Antibody Fv replacements at the interface with PilT

The starting design was an antibody Fv modelled against the twitching motility protein PilT from Endozoicomonas montiporae, possibly just one domain of it.

Target: MNIDKILQLLADKKGSECFFTVGIPPNLKIGKSIHNVGSTVLTSEQANQSIRAFMGEERFEQFAKNKECNYGYNLKDVGRFRISAFFQKSEPGMVIL

Starting Fv: VH: EVQLVQSGAEVKKPGASVKVSCKASGYTVEDYLVYWVRQAPGQGLEWIGEIFHAVDYINFNEKFKSRATLTVDTSTSTAYLELSSLRSEDTAVYYCARDGKKSYWGQGTLVTVSS VL: DIQMTQSPSSLSASVGDRVTITCKASQNVNNNVAWFQQKPGKAPKGLIRSASTLESGVPSRFSGSGSGTDFTLTISSLQPEDFATYYCQQIYTFTTTFGQGTKVEIK

In silico complex, binder last:
């Protein structure tokens, strides 16, 4: 799952939030509406792999230890985002603003 | 230089299908949101739908959802709109477009539906 | 769906005139409004994005303003090449919509 491309879509649609959690497809908030990105429900394996690839190995290790992580992310030529990562029912997730 | 070049004009009978192509050059079409708009003779702009192929995102104007298909061929950097069960009111110029810091539009494809 | 209603539907003006076109959204769209120019037989051309941001290459006589539900496109001194139809567009929701257009004609 390429989270950078989902953030590009978020920016293109002028959306406010992206939700990336196990058990549902990634989804975007645009205005007051929420819409799925694709139809693929995220598995535990997919979420872990995608978040690890997105954060990088070092940050993910700290995230897994602390069970939370907040940082700023600059995607070149797209925009700046705030990452809030968490664990819910022992599964990783992210809300990106 | 970013360009969108569309296929040529089409004449169709009611009940047929049409497939309009939109070839992107100067960028990779699957990595950006591409949307489709039509304009009936003497009328305004009507949004049909949009596709962001890299993230498997497709959304339609409800009016077209049952008859329209949006696809991308990544090997040729070409987006497609297919519209089935054509009616005379589908006669229009069809445009593809990419938005962003600057908007880019194809030159338009006239589709004429007549018996 | 969010309706975008333009006013006027058409207007006649002379070169040098100040022209104002309005667009009203049926609900709040923040600043997520774009403006387009279209000449007969041509594809639309982007003018303004995010209500007030001029696209690259667009003359400074074009300006946009507004937020929420009420938006305005202004041409400060109309030029011969500005006779065209103008459309507003909202992109606030997943289903984008256009205004019905405003035709600017030679008086």
């Amino acid at each position: 799952m390429n989270i950078d491309k989902i953030l590009q879509l978020l920016a293109d649609k002028k959306g406010s939030e992206c939700f990336f959690t196990v058990g549902i497809p990634p989804n975007l908030k645009i205005g007051k509406s929420i819409h799925n990105v694709g139809s693929t429900v995220l598995t535990s394996e997919q979420a872990n792999q995608s978040i690890r690839a997105f954060m990088g190995e070092e940050r993910f290790e700290q995230f897994a230890k602390n069970k939370e992580c907040n940082y700023g992310y600059n995607l070149k030529d797209v925009g700046r985002f705030r990452i809030s990562a968490f664990f819910q029912k022992s599964e990783p997730g992210m809300v990106i603003l | 230089e970013v360009q969108l070049v569309q296929s040529g004009a089409e004449v169709k009978k009611p009940g047929a299908s049409v497939k309009v192509s939109c070839k992107a050059s100067g960028y990779t079409v699957e990595d950006y949101l591409v949307y489709w708009v039509r304009q009936a003779p003497g009328q305004g702009l009507e949004w049909i739908g949009e596709i962001f192929h890299a993230v498997d995102y497709i959304n339609f104007n409800e009016k077209f959802k049952s008859r329209a298909t949006l696809t991308v061929d990544t090997s040729t950097s070409t987006a497609y709109l297919e519209l089935s069960s054509l009616r005379s009111e589908d006669t229009a110029v069809y445009y593809c477009a990419r938005d962003g810091k600057k908007s880019y539009w194809g030159q338009g494809t006239l589709v004429t539906v007549s018996s | 769906d969010i309706q975008m209603t333009q006013s006027p539907s058409s207007l006649s003006a002379s070169v040098g005139d100040r022209v104002t076109i309005t667009c009203k959204a049926s609900q709040n769209v923040n600043n997520n409004v774009a403006w387009f120019q279209q000449k007969p037989g041509k594809a639309p051309k982007g003018l303004i994005r995010s209500a007030s941001t001029l696209e690259s290459g667009v003359p400074s006589r074009f300006s946009g303003s507004g937020s929420g539900t009420d938006f305005t496109l202004t041409i400060s001194s109309l030029q011969p090449e500005d006779f065209a139809t103008y459309y507003c567009q909202q992109i606030y929701t997943f289903t984008t919509t256009f205004g019905q257009g405003t035709k600017v004609e030679i008086k």

Structures and binding effects alike are a prediction model's estimates, not measurements. H: and L: mark heavy and light chain residues, numbered sequentially along each chain; unprefixed residues are the target's.

The heavy chain lay along a target helix, covering Lys5, Ile6, Gln8 and Leu9, with salt bridges from H:Asp31 to Lys5 and H:Glu50 to Lys13. The light chain met Lys14 and the stretch from Ile30 to His35. Each mutant was made from, and compared with, the best design so far, called the reference.

1. H:V55M + L:N32Y. H:Val55 sat against Lys5, Ile6 and Val37, and L:Asn32 against Lys14. The pair was expected to hurt badly. No reliable complex emerged; the longer methionine may have crowded its site, but the effects could not be separated.

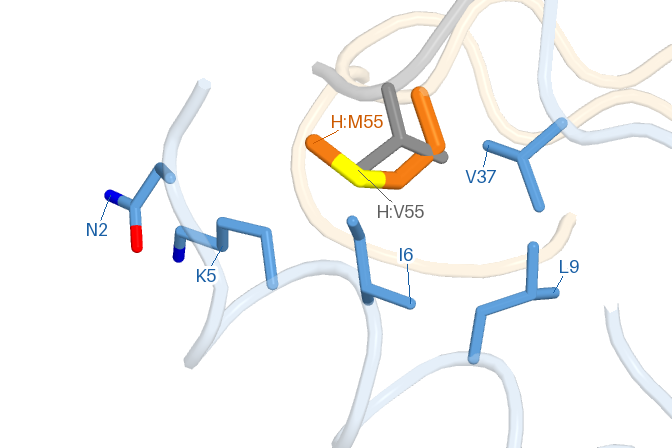
H:V55M near Lys5, Ile6 and Val37, with the old side chain gray, the new one orange and target residues blue. Only one of the repeated predictions is pictured each time, with dashes for its possible hydrogen bonds; only those that persist from model to model count as bonds in the text.

2. H:E50L + L:Y92Q + L:F94Y. H:Glu50 paired with Lys13, L:Tyr92 touched Gly31, and L:Phe94 covered Ile30, Ser33 and His35. This mutant was expected to hurt severely, and its placement was uncertain. Leucine cannot form a salt bridge, which was one plausible cost.

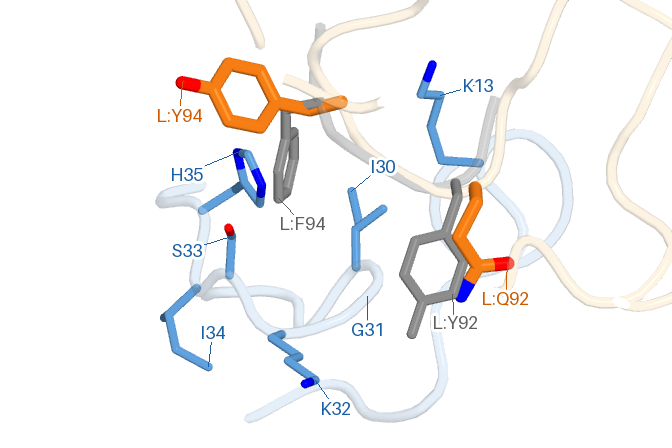
L:F94Y and L:Y92Q near Ile30, Gly31 and His35.

3. H:G100S + L:T95L. Neither original residue had a steady target contact. Together the replacements were expected to help, and this became the reference. H:Ser100 grazed Asp12, L:Leu95 stayed off the target, and H:Lys101 reached Asp77. Perhaps serine, being less flexible than glycine, steadied the loop.

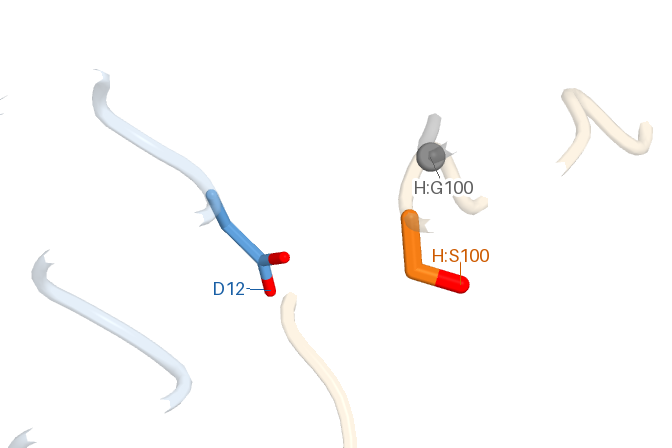
H:G100S beside Asp12.

4. L:I91V + L:T93S + L:F94Y. The old residues rested on Lys14, brushed Ile30 and lay against His35, respectively. The combination was expected to help and was carried forward. L:Val91 kept Lys14, L:Ser93 skimmed Lys13 and Ile30, and L:Tyr94 covered Ile30 and His35 while its backbone hydrogen-bonded to Lys13. Smaller neighbours may have let the loop settle, outweighing some lost heavy chain contacts with the helix.

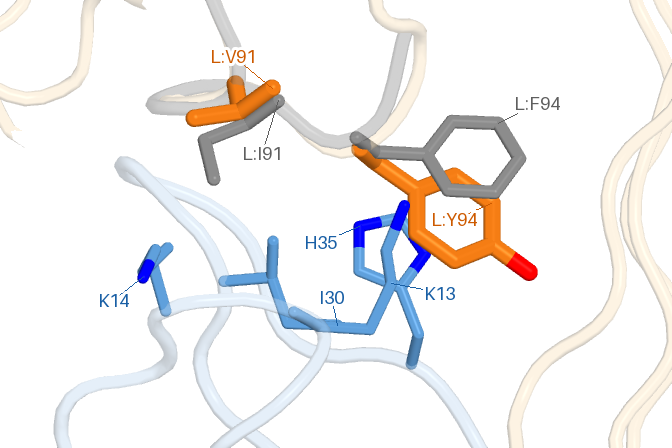
L:F94Y and L:I91V with Lys13, Lys14, Ile30 and His35.

5. H:A54R + H:N59D + L:Y92F. H:Ala54 touched Lys5, H:Asn59 grazed Lys13, and L:Tyr92 lay on Gly31 with a hydrogen bond between their backbones. These changes were expected to hurt. L:Phe92 preserved both interactions, and H:Asp59 brushed His35. H:Arg54 met Lys5, possibly an unfavorable pairing of positive charges.

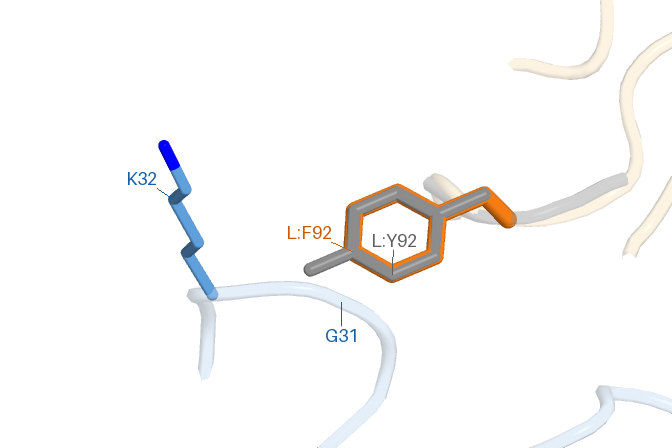
L:Y92F near Gly31 and Lys32.

6. H:V55M + L:Y92H + L:Y94I. H:Val55 contacted Lys5, Ile6 and Val37, while the tyrosines made backbone hydrogen bonds to Gly31 and Lys13. The set was expected to hurt a great deal. H:Met55 kept valine's partners and L:Ile94 still reached Ile30 and His35, but L:His92 made only glancing contact. Both hydrogen bonds vanished, suggesting a poorly seated light chain loop.

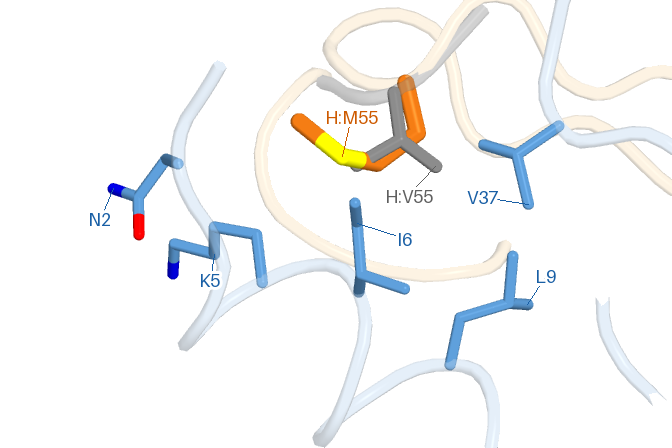
H:V55M among Lys5, Ile6, Leu9 and Val37.

7. H:V34L + H:D99I + L:N32Y. H:Val34 had no steady contact, H:Asp99 grazed Asp12, and L:Asn32 touched Lys14. Expected to help, this mutant became the reference. L:Tyr32 lay against Lys14, while neither new heavy chain residue held a target contact. H:Phe52 regained Lys5, and H:Asp31 traded its salt bridge for a backbone hydrogen bond to Gln8. An aromatic ring along the lysine, or removal of an acid near Asp12, could explain the gain.

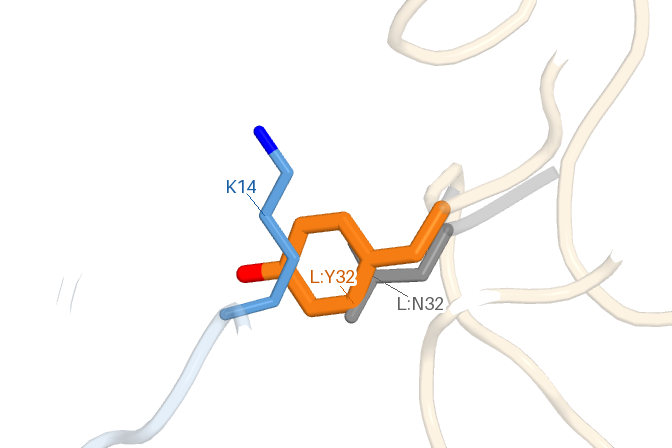
L:N32Y beside Lys14.

8. H:Y32S + L:Y32S + L:S50F. H:Tyr32 rested on Gln8 and L:Tyr32 on Lys14, which L:Ser50 only brushed. The replacements were expected to hurt. H:Ser32 merely grazed Asp12, and L:Ser32 lost contact. L:Phe50 took over Lys14, but apparently one new ring did not make up for two lost ones.

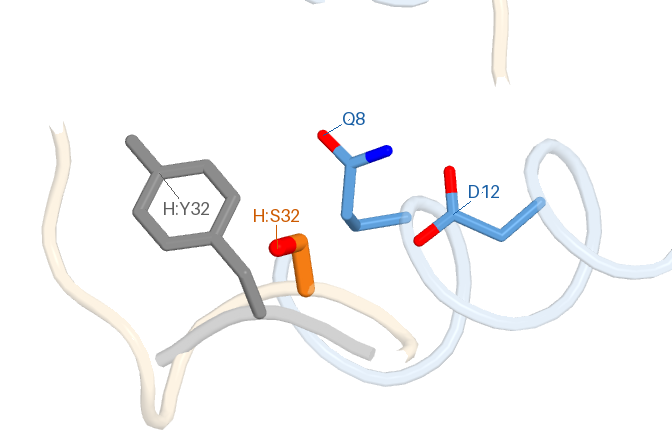
H:Y32S near Gln8 and Asp12.

9. H:D31Y + H:Y32H + H:L33R. The originals contacted Lys5 and Gln8, Gln8 alone, and Asp12 and Lys13, respectively. This trio was expected to hurt. H:Tyr31 retained the old contacts, H:His32 hydrogen-bonded to Gln8, and H:Arg33 formed a salt bridge with Asp12. The arginine also came close to Lys13, so repulsion may have offset those additions.

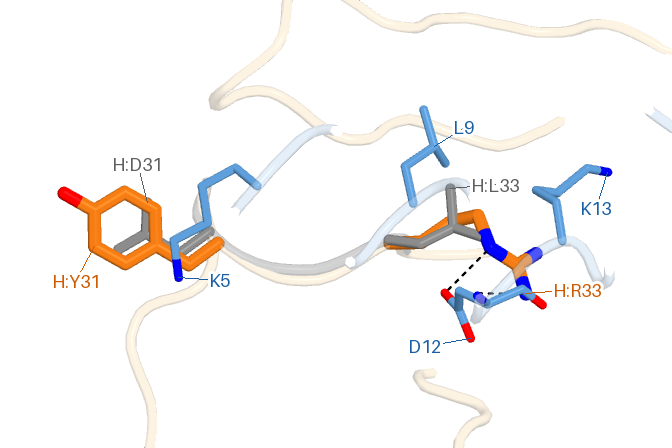
H:L33R and H:D31Y with Lys5, Asp12 and Lys13.

10. H:D31E + H:V55F + H:Y57M. H:Asp31 met Lys5 and Gln8, H:Val55 met Lys5, Ile6 and Val37, and H:Tyr57 covered Leu9. The mutant was expected to hurt considerably. H:Glu31 made a salt bridge with Lys5, H:Phe55 extended to Met1, and H:Met57 kept Leu9. However, H:Phe52 lost Lys5 and Gln8, and H:Glu50 no longer packed against Lys13, as though the extra bulk had displaced the loop.

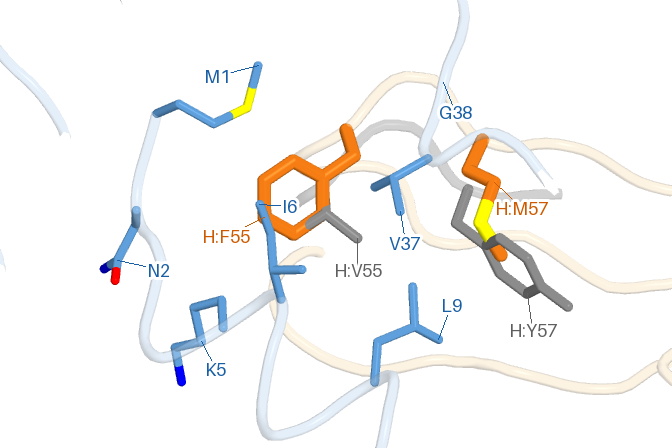
H:V55F and H:Y57M near Met1, Ile6, Leu9 and Val37.

11. L:Y32N + L:S93T + L:Y94F. L:Tyr32 touched Lys14, L:Ser93 skimmed Lys13 and Ile30, and L:Tyr94 contacted Lys13, Ile30 and His35. Restoring these three starting residues was expected to hurt greatly. Most contacts survived and L:Ser50 gained a hydrogen bond to Lys14, but L:Phe94 lacked the backbone bond to Lys13. That loss may have contributed, as may the missing ring at L:32.

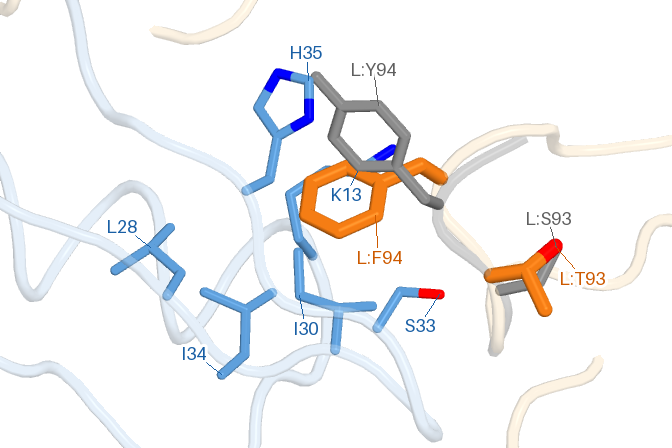
L:Y94F and L:S93T with Lys13, Ile30, Ser33 and His35.

12. H:D31R + H:F52L + H:S100D. H:Asp31 contacted Lys5 and Gln8, H:Phe52 spanned Lys5, Gln8 and Leu9, and H:Ser100 brushed Asp12. These were expected to hurt substantially. H:Leu52 reached only Leu9. H:Arg31 lay against Lys5, despite bonding to it through its backbone, and H:Asp100 approached Asp12. Reduced coverage and two like-charge pairings were plausible causes.

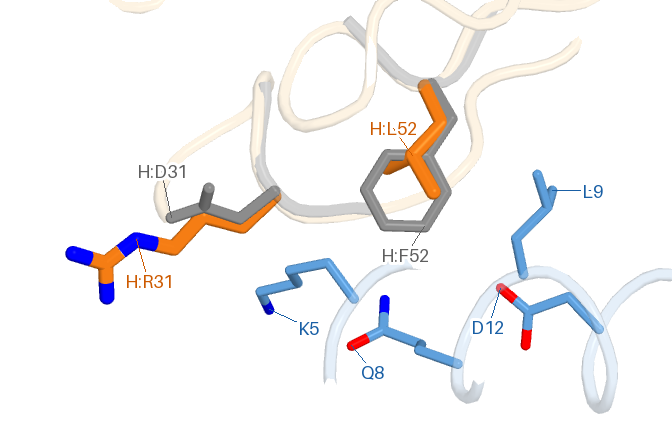
H:F52L and H:D31R along Lys5, Gln8 and Leu9.

13. H:E50A + H:N59W. H:Glu50 formed the salt bridge to Lys13, which H:Asn59 grazed. The pair was expected to hurt sharply, and no dependable binding arrangement was found. As in mutant 2, losing the acid was a likely factor, though tryptophan's bulk could also have interfered.

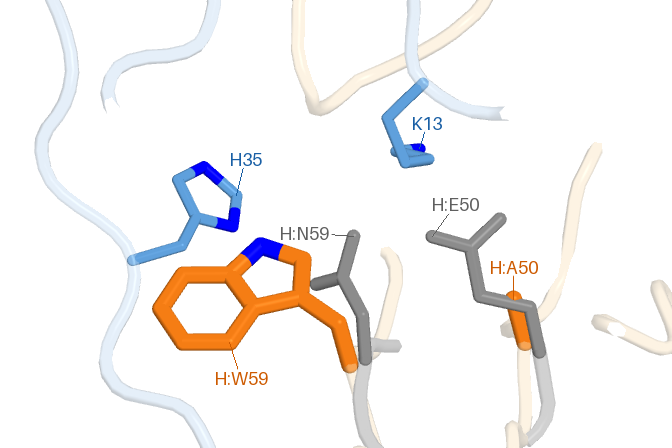
H:E50A and H:N59W near Lys13 and His35.

14. H:L33Y + H:S100N + L:Y92F. H:Leu33 lay against Asp12 and Lys13, H:Ser100 skimmed Asp12, and L:Tyr92 touched Gly31. This combination was expected to hurt badly. The complex was too uncertain to read, but a ring at H:33 may have been too large beside the helix.

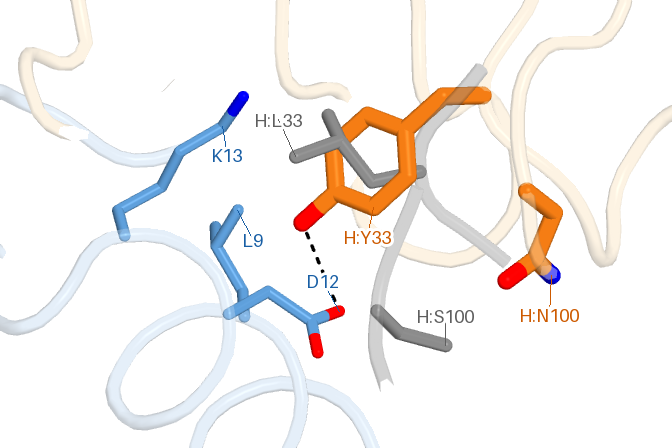
H:L33Y and H:S100N near Asp12 and Lys13.

15. H:L33F + H:V55Y + L:Y32E. H:Leu33 touched Asp12 and Lys13, H:Val55 touched Lys5, Ile6 and Val37, and L:Tyr32 touched Lys14. The changes were expected to hurt severely, leaving no trustworthy model. Crowding by the two new rings was possible, and any attraction between L:Glu32 and Lys14 evidently did not compensate.

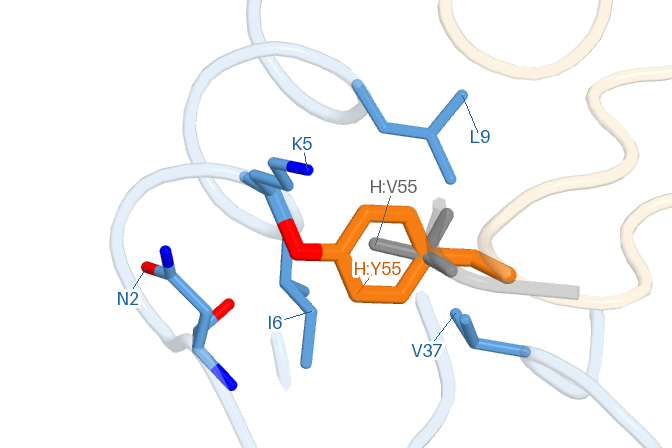
H:V55Y near Lys5, Ile6 and Val37.

16. H:D56G + H:Y57L + L:Y32F. H:Asp56 made a backbone-to-backbone hydrogen bond with Gly38, while H:Tyr57 covered Leu9 and L:Tyr32 covered Lys14. The mutant was expected to hurt a great deal and could not be placed reliably. Glycine might have loosened the loop, but no contacts were available to confirm that.

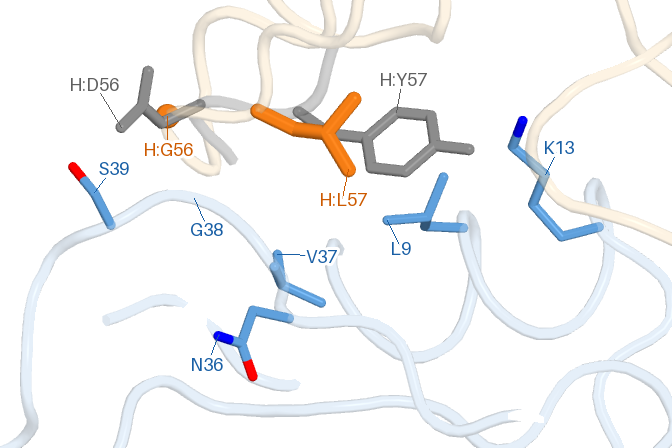
H:Y57L and H:D56G near Leu9, Val37 and Gly38.

17. H:I58T + L:T96V. Neither original had a steady contact. The pair was expected to make little difference, so the reference stayed. H:Thr58 remained off the target and L:Val96 just brushed Lys13, consistent with peripheral roles. H:Asp31 recovered its salt bridge to Lys5 without evident benefit.

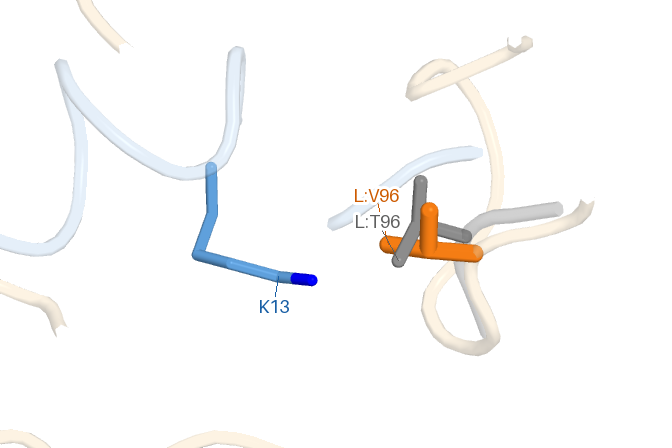
L:T96V beside Lys13.

Mutant 7 was the best overall, with a confidently modelled interface and predicted binding far better than the start. It carried H:V34L + H:D99I + H:G100S + L:N32Y + L:I91V + L:T93S + L:F94Y + L:T95L.

Final Fv: VH: EVQLVQSGAEVKKPGASVKVSCKASGYTVEDYLLYWVRQAPGQGLEWIGEIFHAVDYINFNEKFKSRATLTVDTSTSTAYLELSSLRSEDTAVYYCARISKKSYWGQGTLVTVSS VL: DIQMTQSPSSLSASVGDRVTITCKASQNVNNYVAWFQQKPGKAPKGLIRSASTLESGVPSRFSGSGSGTDFTLTISSLQPEDFATYYCQQVYSYLTTFGQGTKVEIK

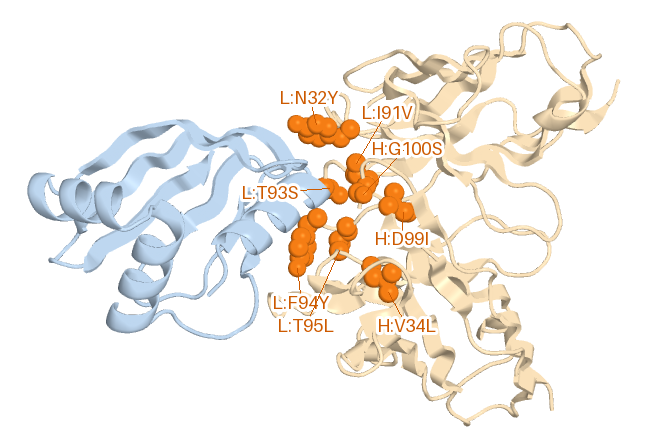
The final complex, with the target pale blue, the binder pale orange and side chains differing from the start as orange spheres.

Because replacements always came in groups, the preferences at single positions remain inferences. On the heavy chain, the predictions favored an acid at H:50 for Lys13, aromatic rings at H:32, H:52 and H:57 along Gln8 and Leu9, and H:Asp56 bonded through its backbone to Gly38. They favored modest hydrophobic side chains at two sites: H:Leu33 against Asp12 and Lys13, and H:Val55 against Ile6 and Val37. On the light chain, they favored L:Tyr32 and L:Val91 around Lys14, L:Tyr92 on Gly31, and L:Tyr94 over Ile30 and His35 with its backbone bonded to Lys13.

The predictions argued against enlarging H:33 or H:55, removing H:Glu50, shrinking the contacting rings, and placing arginines by the helix lysines or acids by Asp12. A salt bridge to Lys5 did not track with improvement, and new polar contacts did not reliably offset lost packing.